Fitting a Minibinder to PTS Sugar Transporter Subunit IIA

A surface that mixes hydrophobic side chains with histidines and charged residues poses a chemical problem: a binder must cover the nonpolar parts while compensating for the water it strips from the polar ones. The target here, PTS sugar transporter subunit IIA from Bacillales, presents such a surface to a 77-residue minibinder. All structures and binding outcomes below are computed, and none has been measured.

Target sequence: MLPLSEEVIRLDADAESPIDAIRIAGNLLVQAGKVELAYVESMVQAFQELGAYFVIAPGIALPHSRPDETVKEVCLSLVRLNQPVVFGHPKNDPVQLVCAIAGVDKKAHIQMLRSLASILSDEAKLNEIMRATTADHVLSTMQHS

Starting design: MKEKIEKLLKKLAEMLETGDFTDDELAEAIEAFDAITGGDDAYDYLELLNSEKFSEYVAEQIILAMYIALKKKLRRN

The predicted pose of the binder on its target:
Amino acid sequence: MLPLSEEVIRLDADAESPIDAIRIAGNLLVQAGKVELAYVESMVQAFQELGAYFVIAPGIALPHSRPDETVKEVCLSLVRLNQPVVFGHPKNDPVQLVCAIAGVDKKAHIQMLRSLASILSDEAKLNEIMRATTADHVLSTMQHS
Amino acid sequence: MKEKIEKLLKKLAEMLETGDFTDDELAEAIEAFDAITGGDDAYDYLELLNSEKFSEYVAEQIILAMYIALKKKLRRN
């Protein structure tokens, strides 16, 4: 089960840039007490240094950074952008769904990616997430088997 | 072609399950992916392997991206 809750879901965000989008998604985790602000800045720095490698499917970005002391617990956020944002991926742009990911260690991080792989490869579930008007709809879609 | 996709998907799933793979194993998977896709994906994953900031967490995202792309390339389930 993914560690999602209503407090880390936002379906109506406006981002002016990829960095803004990363910060919106990361700040939900900060506000929930799950990560420190320094973790969010590490995600921004990874984007600046490596580019859009974390835009892993059409319209979907999974910004992240190394697990370290700035991550308090395994967590992820889910942000849907009102207007898609170009991150610089040659095939998967523009991005509309941004899920910031934080693991407390390597094992927790990879387990979360495995869970997301199932959801992100399911076109019907993605369509439901993109149409959802409530956080509860998103939660039921992502937690439903 | 379908057998090649299924073989690579199985390998990628194992890499995601264990998180235990070498840079050589990842490079081989990227090469197989490029051969299957005909270079249709313009993102250069091999270039990322040579980046100063490359790490296992970047590698896992590459594996996930390839996995999703190959699942999509197989017929809709």
């Amino acid at each position: 089960m993914l560690p999602l809750s209503e407090e880390v879901i936002r379906l109506d965000a406006d981002a002016e840039s990829p960095i803004d989008a990363i910060r919106i998604a990361g700040n939900l985790l900060v506000q929930a007490g799950k990560v420190e602000l320094a973790y969010v800045e590490s995600m921004v720095q990874a984007f600046q240094e490596l580019g859009a490698y974390f835009v892993i499917a059409p319209g979907i970005a999974l910004p992240h950074s190394r697990p370290d002391e700035t991550v308090k617990e395994v967590c992820l956020s889910l942000v849907r952008l009102n207007q898609p944002v170009v991150f610089g991926h040659p095939k998967n742009d523009p991005v509309q769904l941004v899920c910031a990911i934080a693991g407390v260690d390597k094992k927790a991080h990879i387990q979360m990616l495995r869970s997301l792989a199932s959801i992100l490869s399911d076109e019907a579930k993605l369509n439901e997430i993109m149409r959802a008007t409530t956080a509860d709809h998103v939660l039921s879609t992502m937690q439903h088997s | 072609m379908k057998e090649k996709i299924e073989k690579l998907l199985k390998k990628l799933a194992e890499m995601l399950e264990t998180g235990d793979f070498t840079d050589d194993e990842l490079a081989e998977a990227i090469e197989a992916f490029d051969a299957i896709t005909g270079g249709d994906d313009a993102y250069d994953y091999l270039e990322l392997l040579n980046s100063e900031k490359f790490s296992e967490y970047v590698a896992e995202q590459i594996i996930l991206a390839m996995y999703i792309a190959l699942k999509k390339k197989l017929r809709r389930n």

Each variant is built on and compared with the working design, the best so far. Target residues are identified as such; all others belong to the binder.

The Leu16 to Tyr variant is predicted to be a weaker binder than the starting design. In helix 1, Leu16 only grazes target Ile110 and Arg114. Tyrosine rests against that arginine, but contacts elsewhere disappear, including Tyr67 with target Ala117, suggesting that the larger ring disturbs the binder's seating.

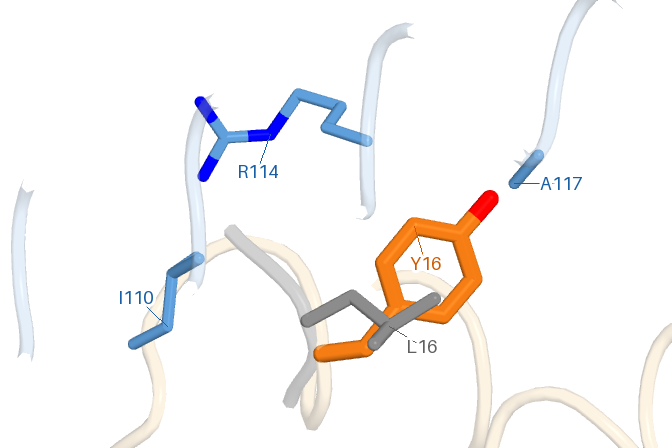
Leu16 (gray) to Tyr (orange), with target Ile110, Arg114 and Ala117 (blue). Each close-up shows one of several predicted models, with close polar atoms joined by dashes; the discussion ignores those that don't recur across predictions.

Mutating Lys53 to Phe and Glu56 to Gln is predicted to disfavor binding. In its loop, phenylalanine meets target Glu49 and Leu50 as lysine did. In helix 4, neutral glutamine gives up the salt bridge to target Lys106, a plausible cost for which the ring may offer little return.

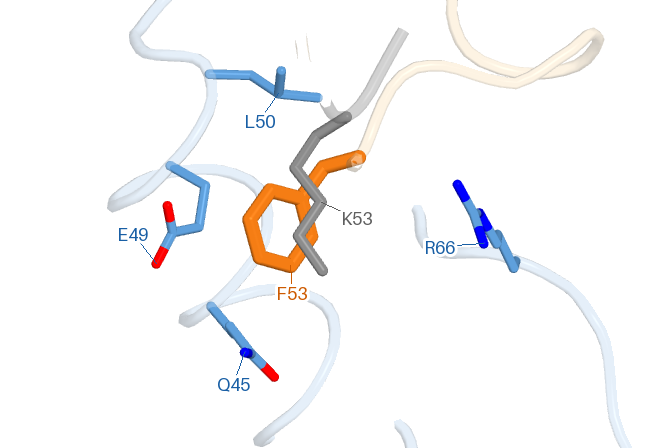
Lys53 to Phe, with target Glu49, Leu50 and Arg66.

The variant pairing Glu56 to Gln with Lys71 to Asp shows poorer computed binding. Farther along helix 4, Asp71 gains a hydrogen bond to target Ser121, and elsewhere Asp41 pairs with target Lys91. However, the salt bridge to target Lys106 is again missing, which strengthens the suspicion that it matters.

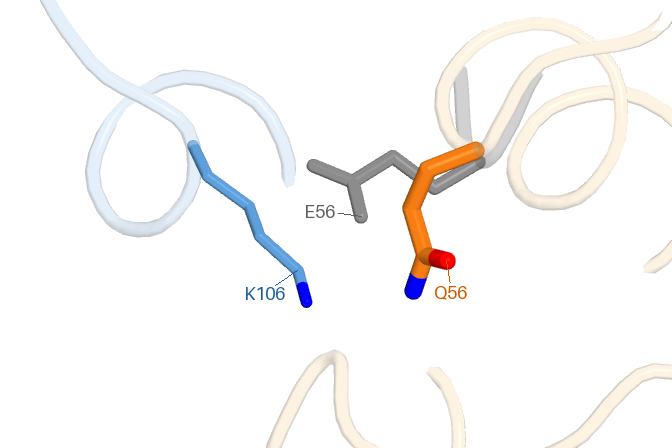
Glu56 to Gln, with target Lys106.

With Val58 to Ile and Ile68 to His, the modelled interaction loses much of its strength. The original helix 4 residues lie against target Tyr53 and Leu120, respectively. The variant cannot be placed reliably, so crowding at 58 and unwelcome polarity at 68 remain conjectures.

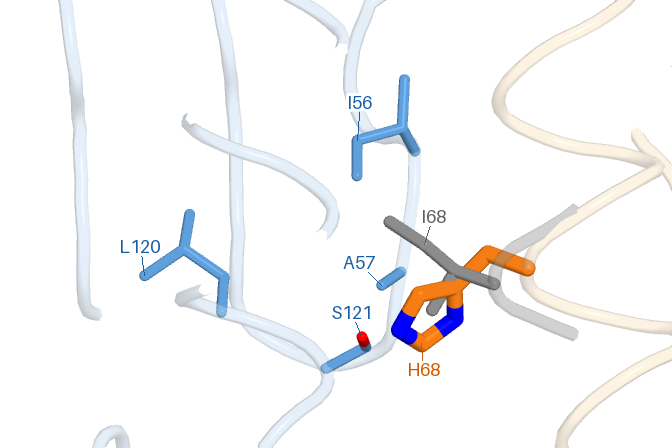
Ile68 to His, with target Ile56, Leu120 and Ser121.

The complex carrying Tyr57 to Lys and Gln61 to Glu, both in helix 4, is predicted to bind less tightly. Tyr57 spreads across target Arg66, Pro67, Lys106 and His109; lysine loses this packing, perhaps repelled by the positive charges. Glu61 keeps the hydrogen bond to target His64 but, lacking an amide donor, loses the one to the backbone of target Leu62.

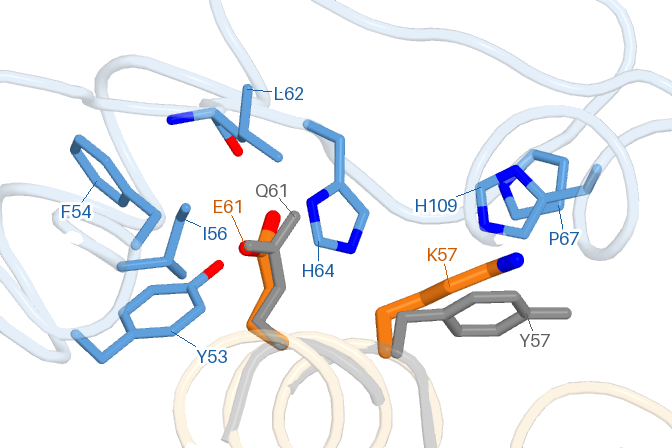
Tyr57 to Lys and Gln61 to Glu, with target Leu62, His64, Pro67 and His109.

The Glu56 to Met and Ala65 to Gln variant is expected to be a weaker binder. From helix 4, Gln65 adds hydrogen bonds to target His89 and the backbone of target Tyr53. Methionine touches target Lys106 but cannot pair with its charge. Extra hydrogen bonds need not improve a design, since they replace bonds to water.

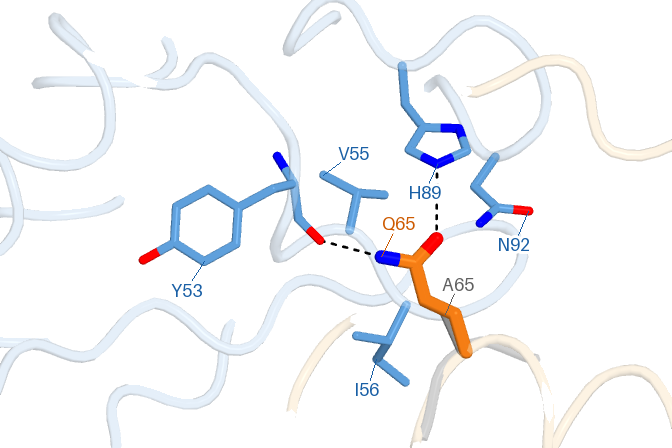
Ala65 to Gln, with target Tyr53, Ile56 and His89.

Applied alone, Ile68 to Leu is predicted to favor binding. Leucine retains the contact with target Leu120 and also reaches target Ser121. The side chains are isomers, so the gain probably reflects shape, with the branch moved farther from the backbone. This variant becomes the working design.

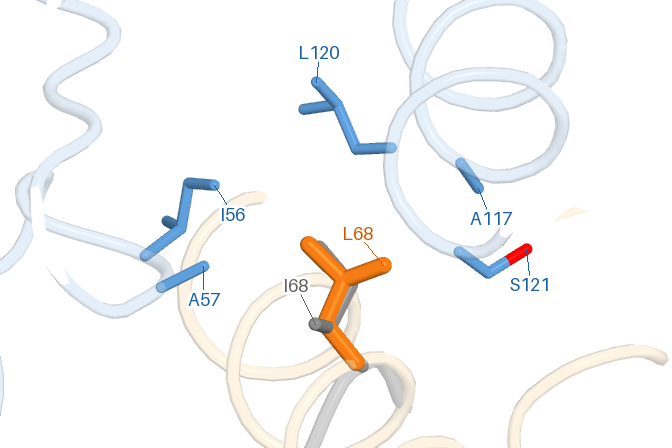
Ile68 to Leu, with target Ile56, Leu120 and Ser121.

The Gln61 to Glu and Ala65 to Val variant shows far poorer predicted binding. Glu61 loses contact with target Ile56 and the backbone bond to target Leu62, while Val65 meets target Ile56 as alanine did. Burying a charge may be costly, as may placing a beta-branched residue in a helix.

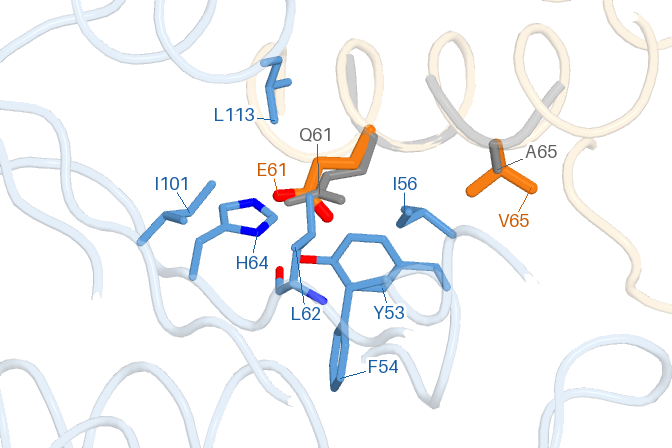
Gln61 to Glu and Ala65 to Val, with target Ile56, Leu62 and His64.

With Asp41 to Tyr, the computed interaction weakens greatly. This loop aspartate has no stable target contact in the working design, whereas tyrosine lies against target His89 and Lys91. The contacts do not explain the loss.

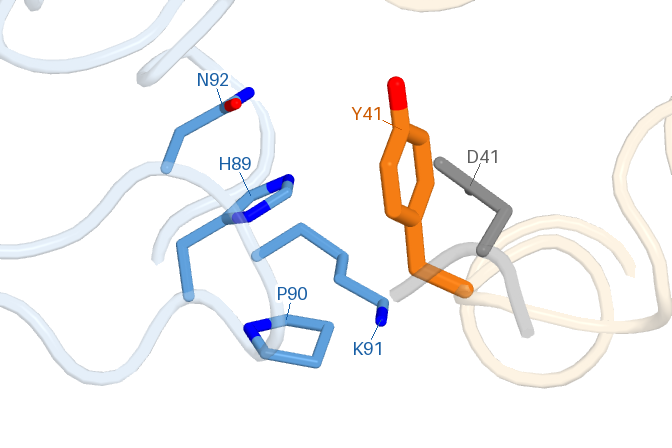
Asp41 to Tyr, with target His89, Pro90 and Lys91.

The complex carrying Ala65 to Val and Leu68 to Phe is predicted to bind far less tightly. Ala65 normally meets target Ile56, and Leu68 meets target Leu120 and Ser121. Enlarging both may overfill this face of the helix, although there is no dependable structure to confirm it.

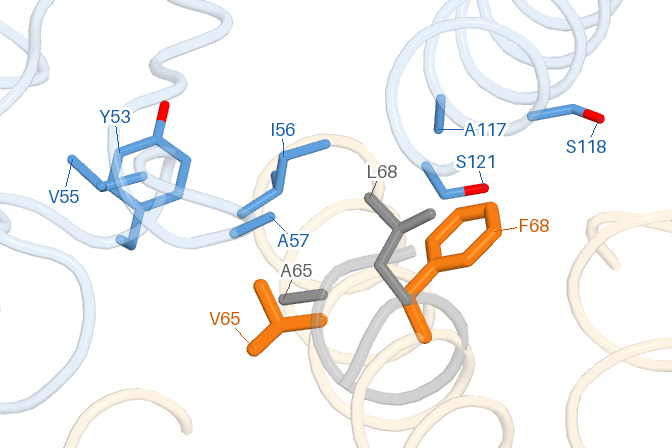
Ala65 to Val and Leu68 to Phe, with target Ile56, Ala117 and Ser121.

The Gly19 to Leu and Glu60 to Asn variant is modelled as a weaker binder. At loop position 19, leucine trades a backbone hydrogen bond to target Lys106 for packing against target Lys106 and Ile110. In helix 4, the shorter Asn60 loses glutamate's hydrogen bond to target His109 and its contact with target Ile110. Either mutation could be responsible.

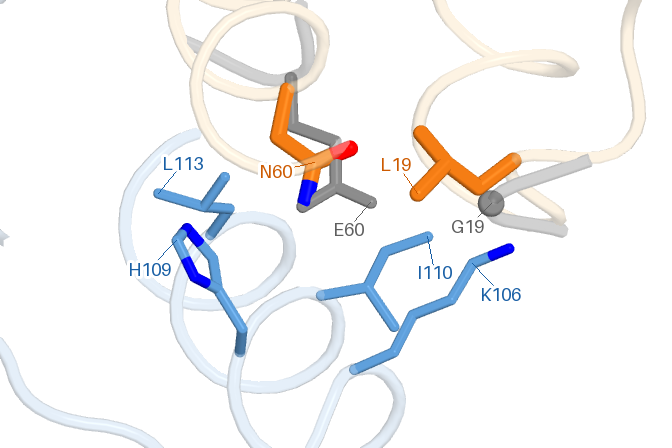
Gly19 to Leu and Glu60 to Asn, with target Lys106, His109 and Ile110.

Together, Tyr45 to Leu and Tyr57 to Lys strongly disfavor predicted binding. Tyr45, in helix 3, only brushes target His89, whereas Tyr57 covers the patch around target Pro67. Losing the latter ring seems the likelier cause, but the variant's placement is uncertain.

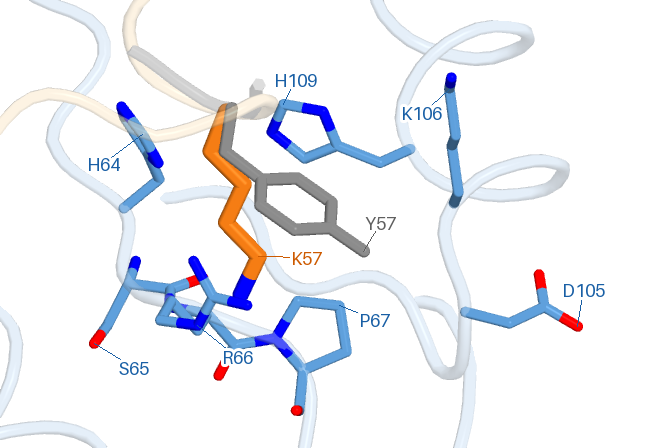
Tyr57 to Lys, overlaid on the earlier design's pose, with target Arg66, Pro67 and Lys106.

The Tyr57 to His and Arg75 to Pro variant shows poorer modelled binding. Histidine hydrogen-bonds to target His64 but leaves target Pro67, Lys106 and His109. Proline removes the salt bridge that Arg75 makes with target Glu123 and may also fray the end of helix 4.

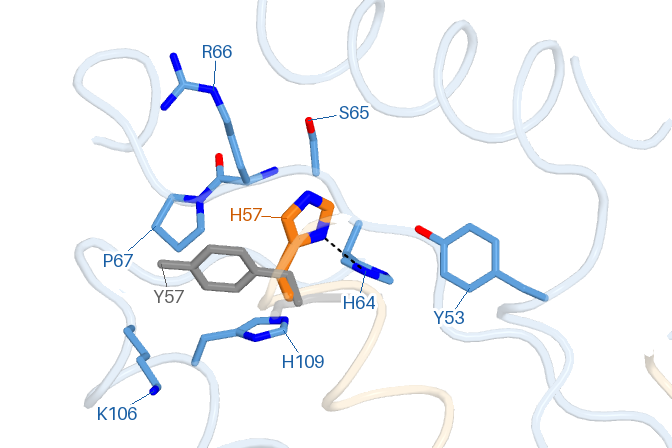
Tyr57 to His, with target His64, Ser65 and Arg66.

With Ser55 to Trp and Tyr57 to Asn, the interaction is expected to lose considerable strength. Ser55 sits in a loop at the edge of target Arg66, which Tyr57 also contacts. No trustworthy arrangement emerges, but tryptophan may crowd this spot, and asparagine is probably too small to replace the tyrosine ring.

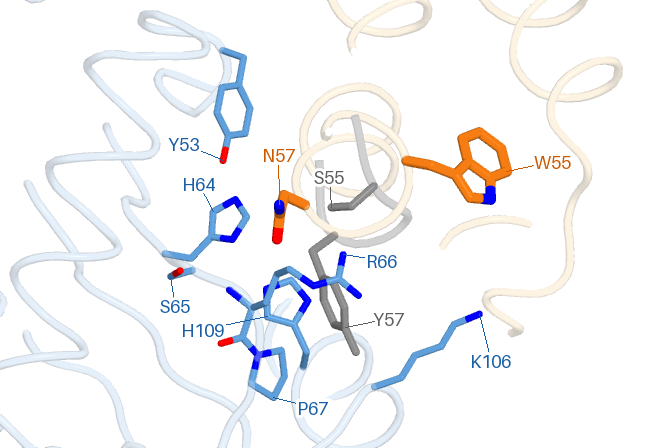
Ser55 to Trp and Tyr57 to Asn, overlaid on the earlier design's pose, with target Arg66, Pro67 and His109.

The complex carrying Ala42 to Gly and Tyr43 to Asn is computed to bind less tightly. In this loop, Ala42 touches target Pro90, while Tyr43 nestles among target Ala52, Tyr53, His89 and Pro90 and hydrogen-bonds to the target backbone. The smaller replacements offer little beyond a bond from Asn43 to target His89, so lost packing is a likely cause.

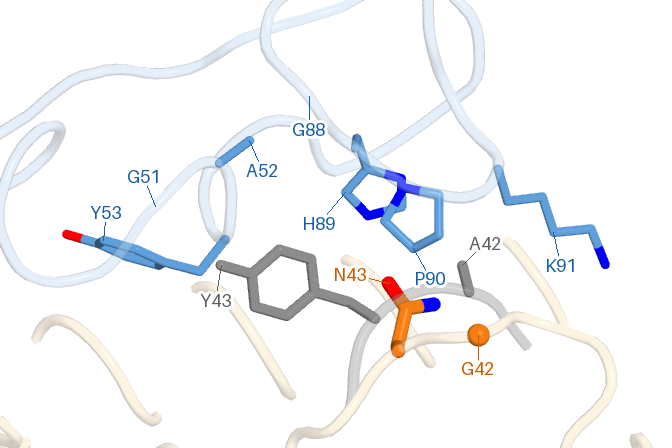
Ala42 to Gly and Tyr43 to Asn, with target Tyr53, His89 and Pro90.

The Ser55 to Asn and Gln61 to Val variant is predicted to be a stronger binder. Asn55, like serine, only skims target Arg66. Val61 gives up glutamine's hydrogen bonds and its contact with target Ile56, but stays against target Tyr53 and His64 and adds target Phe54 and Leu113. Leu64 now reaches target Leu113, and Leu68 reaches target Ile56. Better hydrophobic packing plausibly explains the gain, although neither mutation is tested alone. Both enter the working design.

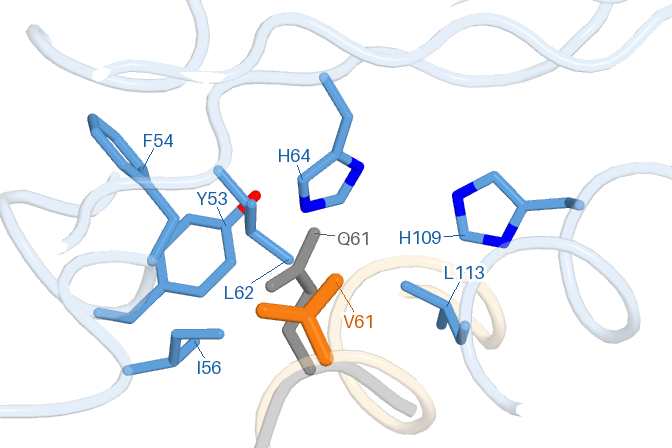
Gln61 to Val, with target Tyr53, Phe54, His64 and Leu113.

Applied to this design, Ser51 to His and Glu60 to Gly favor computed binding. Where the loop serine scarcely reached target Leu50, histidine rests against it and bonds to the backbone of target Glu49. Glycine surrenders glutamate's contacts with target His109 and Ile110, yet Asn55 now packs against target Arg66, Glu56 forms a salt bridge with that arginine, and Tyr57 reaches target Asp105. Removing the side chain may let the helix settle, but the credit cannot be divided. Both mutations are carried forward.

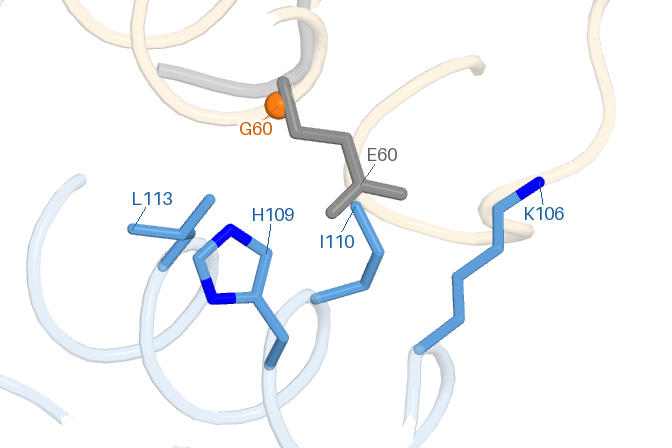
Glu60 to Gly, with target His109, Ile110 and Leu113.

The Tyr57 to Lys and Lys72 to Trp variant shows much poorer predicted binding. Of tyrosine's partners, Lys57 keeps only target His109. Late in helix 4, Trp72 exchanges a glancing contact with target Pro58 for packing against target Glu123, which apparently cannot compensate.

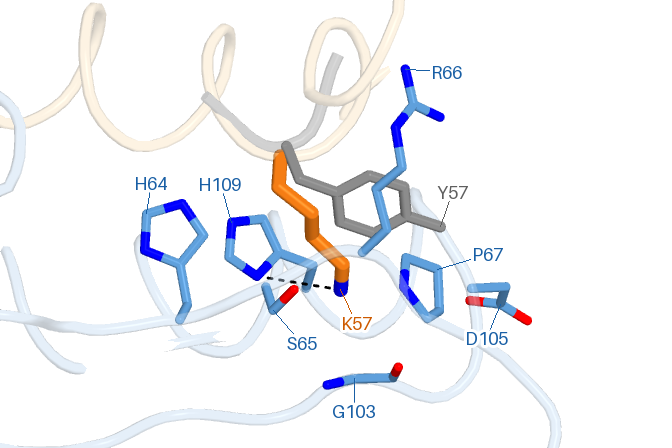
Tyr57 to Lys, with target Arg66, Pro67, Asp105 and His109.

With Tyr67 to Phe and Leu68 to Pro, the modelled interaction weakens sharply. Tyr67 ordinarily touches target Ala117, and Leu68 lies among target Ile56, Leu120 and Ser121. The new contacts cannot be assigned reliably, but proline, lacking a backbone hydrogen-bond donor, probably disrupts helix 4.

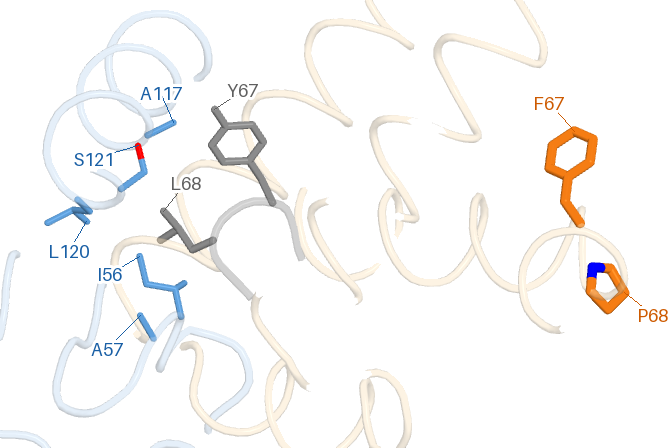
Tyr67 to Phe and Leu68 to Pro, overlaid on the earlier design's pose, with target Ile56, Ala117 and Leu120.

The best design overall combines Ser51 to His, Ser55 to Asn, Glu60 to Gly, Gln61 to Val and Ile68 to Leu. Its interface is modelled with confidence, and it is predicted to bind far better than the starting design.

Final design: MKEKIEKLLKKLAEMLETGDFTDDELAEAIEAFDAITGGDDAYDYLELLNHEKFNEYVAGVIILAMYLALKKKLRRN

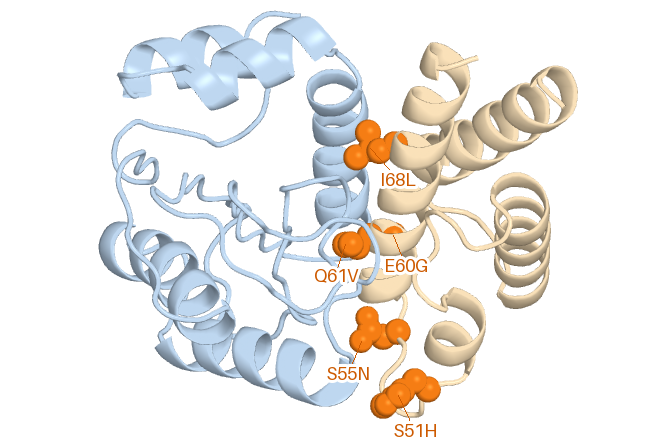
The final complex, with the target pale blue, the binder pale orange and the mutated side chains as orange spheres.

Against this target, the predictions favor a helix 4 with a compact nonpolar face: valine at 61 against target Phe54 and Leu113, leucine at 64, alanine at 65, and leucine at 68 against target Ile56 and Leu120. They favor tyrosine at 57 across the patch around target Pro67 and His109, and tyrosine at 43 beside target Tyr53 and His89. Around these, they favor glutamate at 56 near target Arg66 and Lys106, and the combination of histidine at 51 with glycine at 60. Most of these preferences are inferred from paired mutations, and that for Leu64 from contacts alone.

The predictions argue against replacing either of those tyrosines with smaller polar residues, putting lysine at 57, neutralizing 56 or charging 61. They also discourage enlarging 65, placing an aromatic ring or proline at 68, and introducing tyrosine at 16 or 41. At the center of this site, close nonpolar fit appears to count for more than added hydrogen bonds.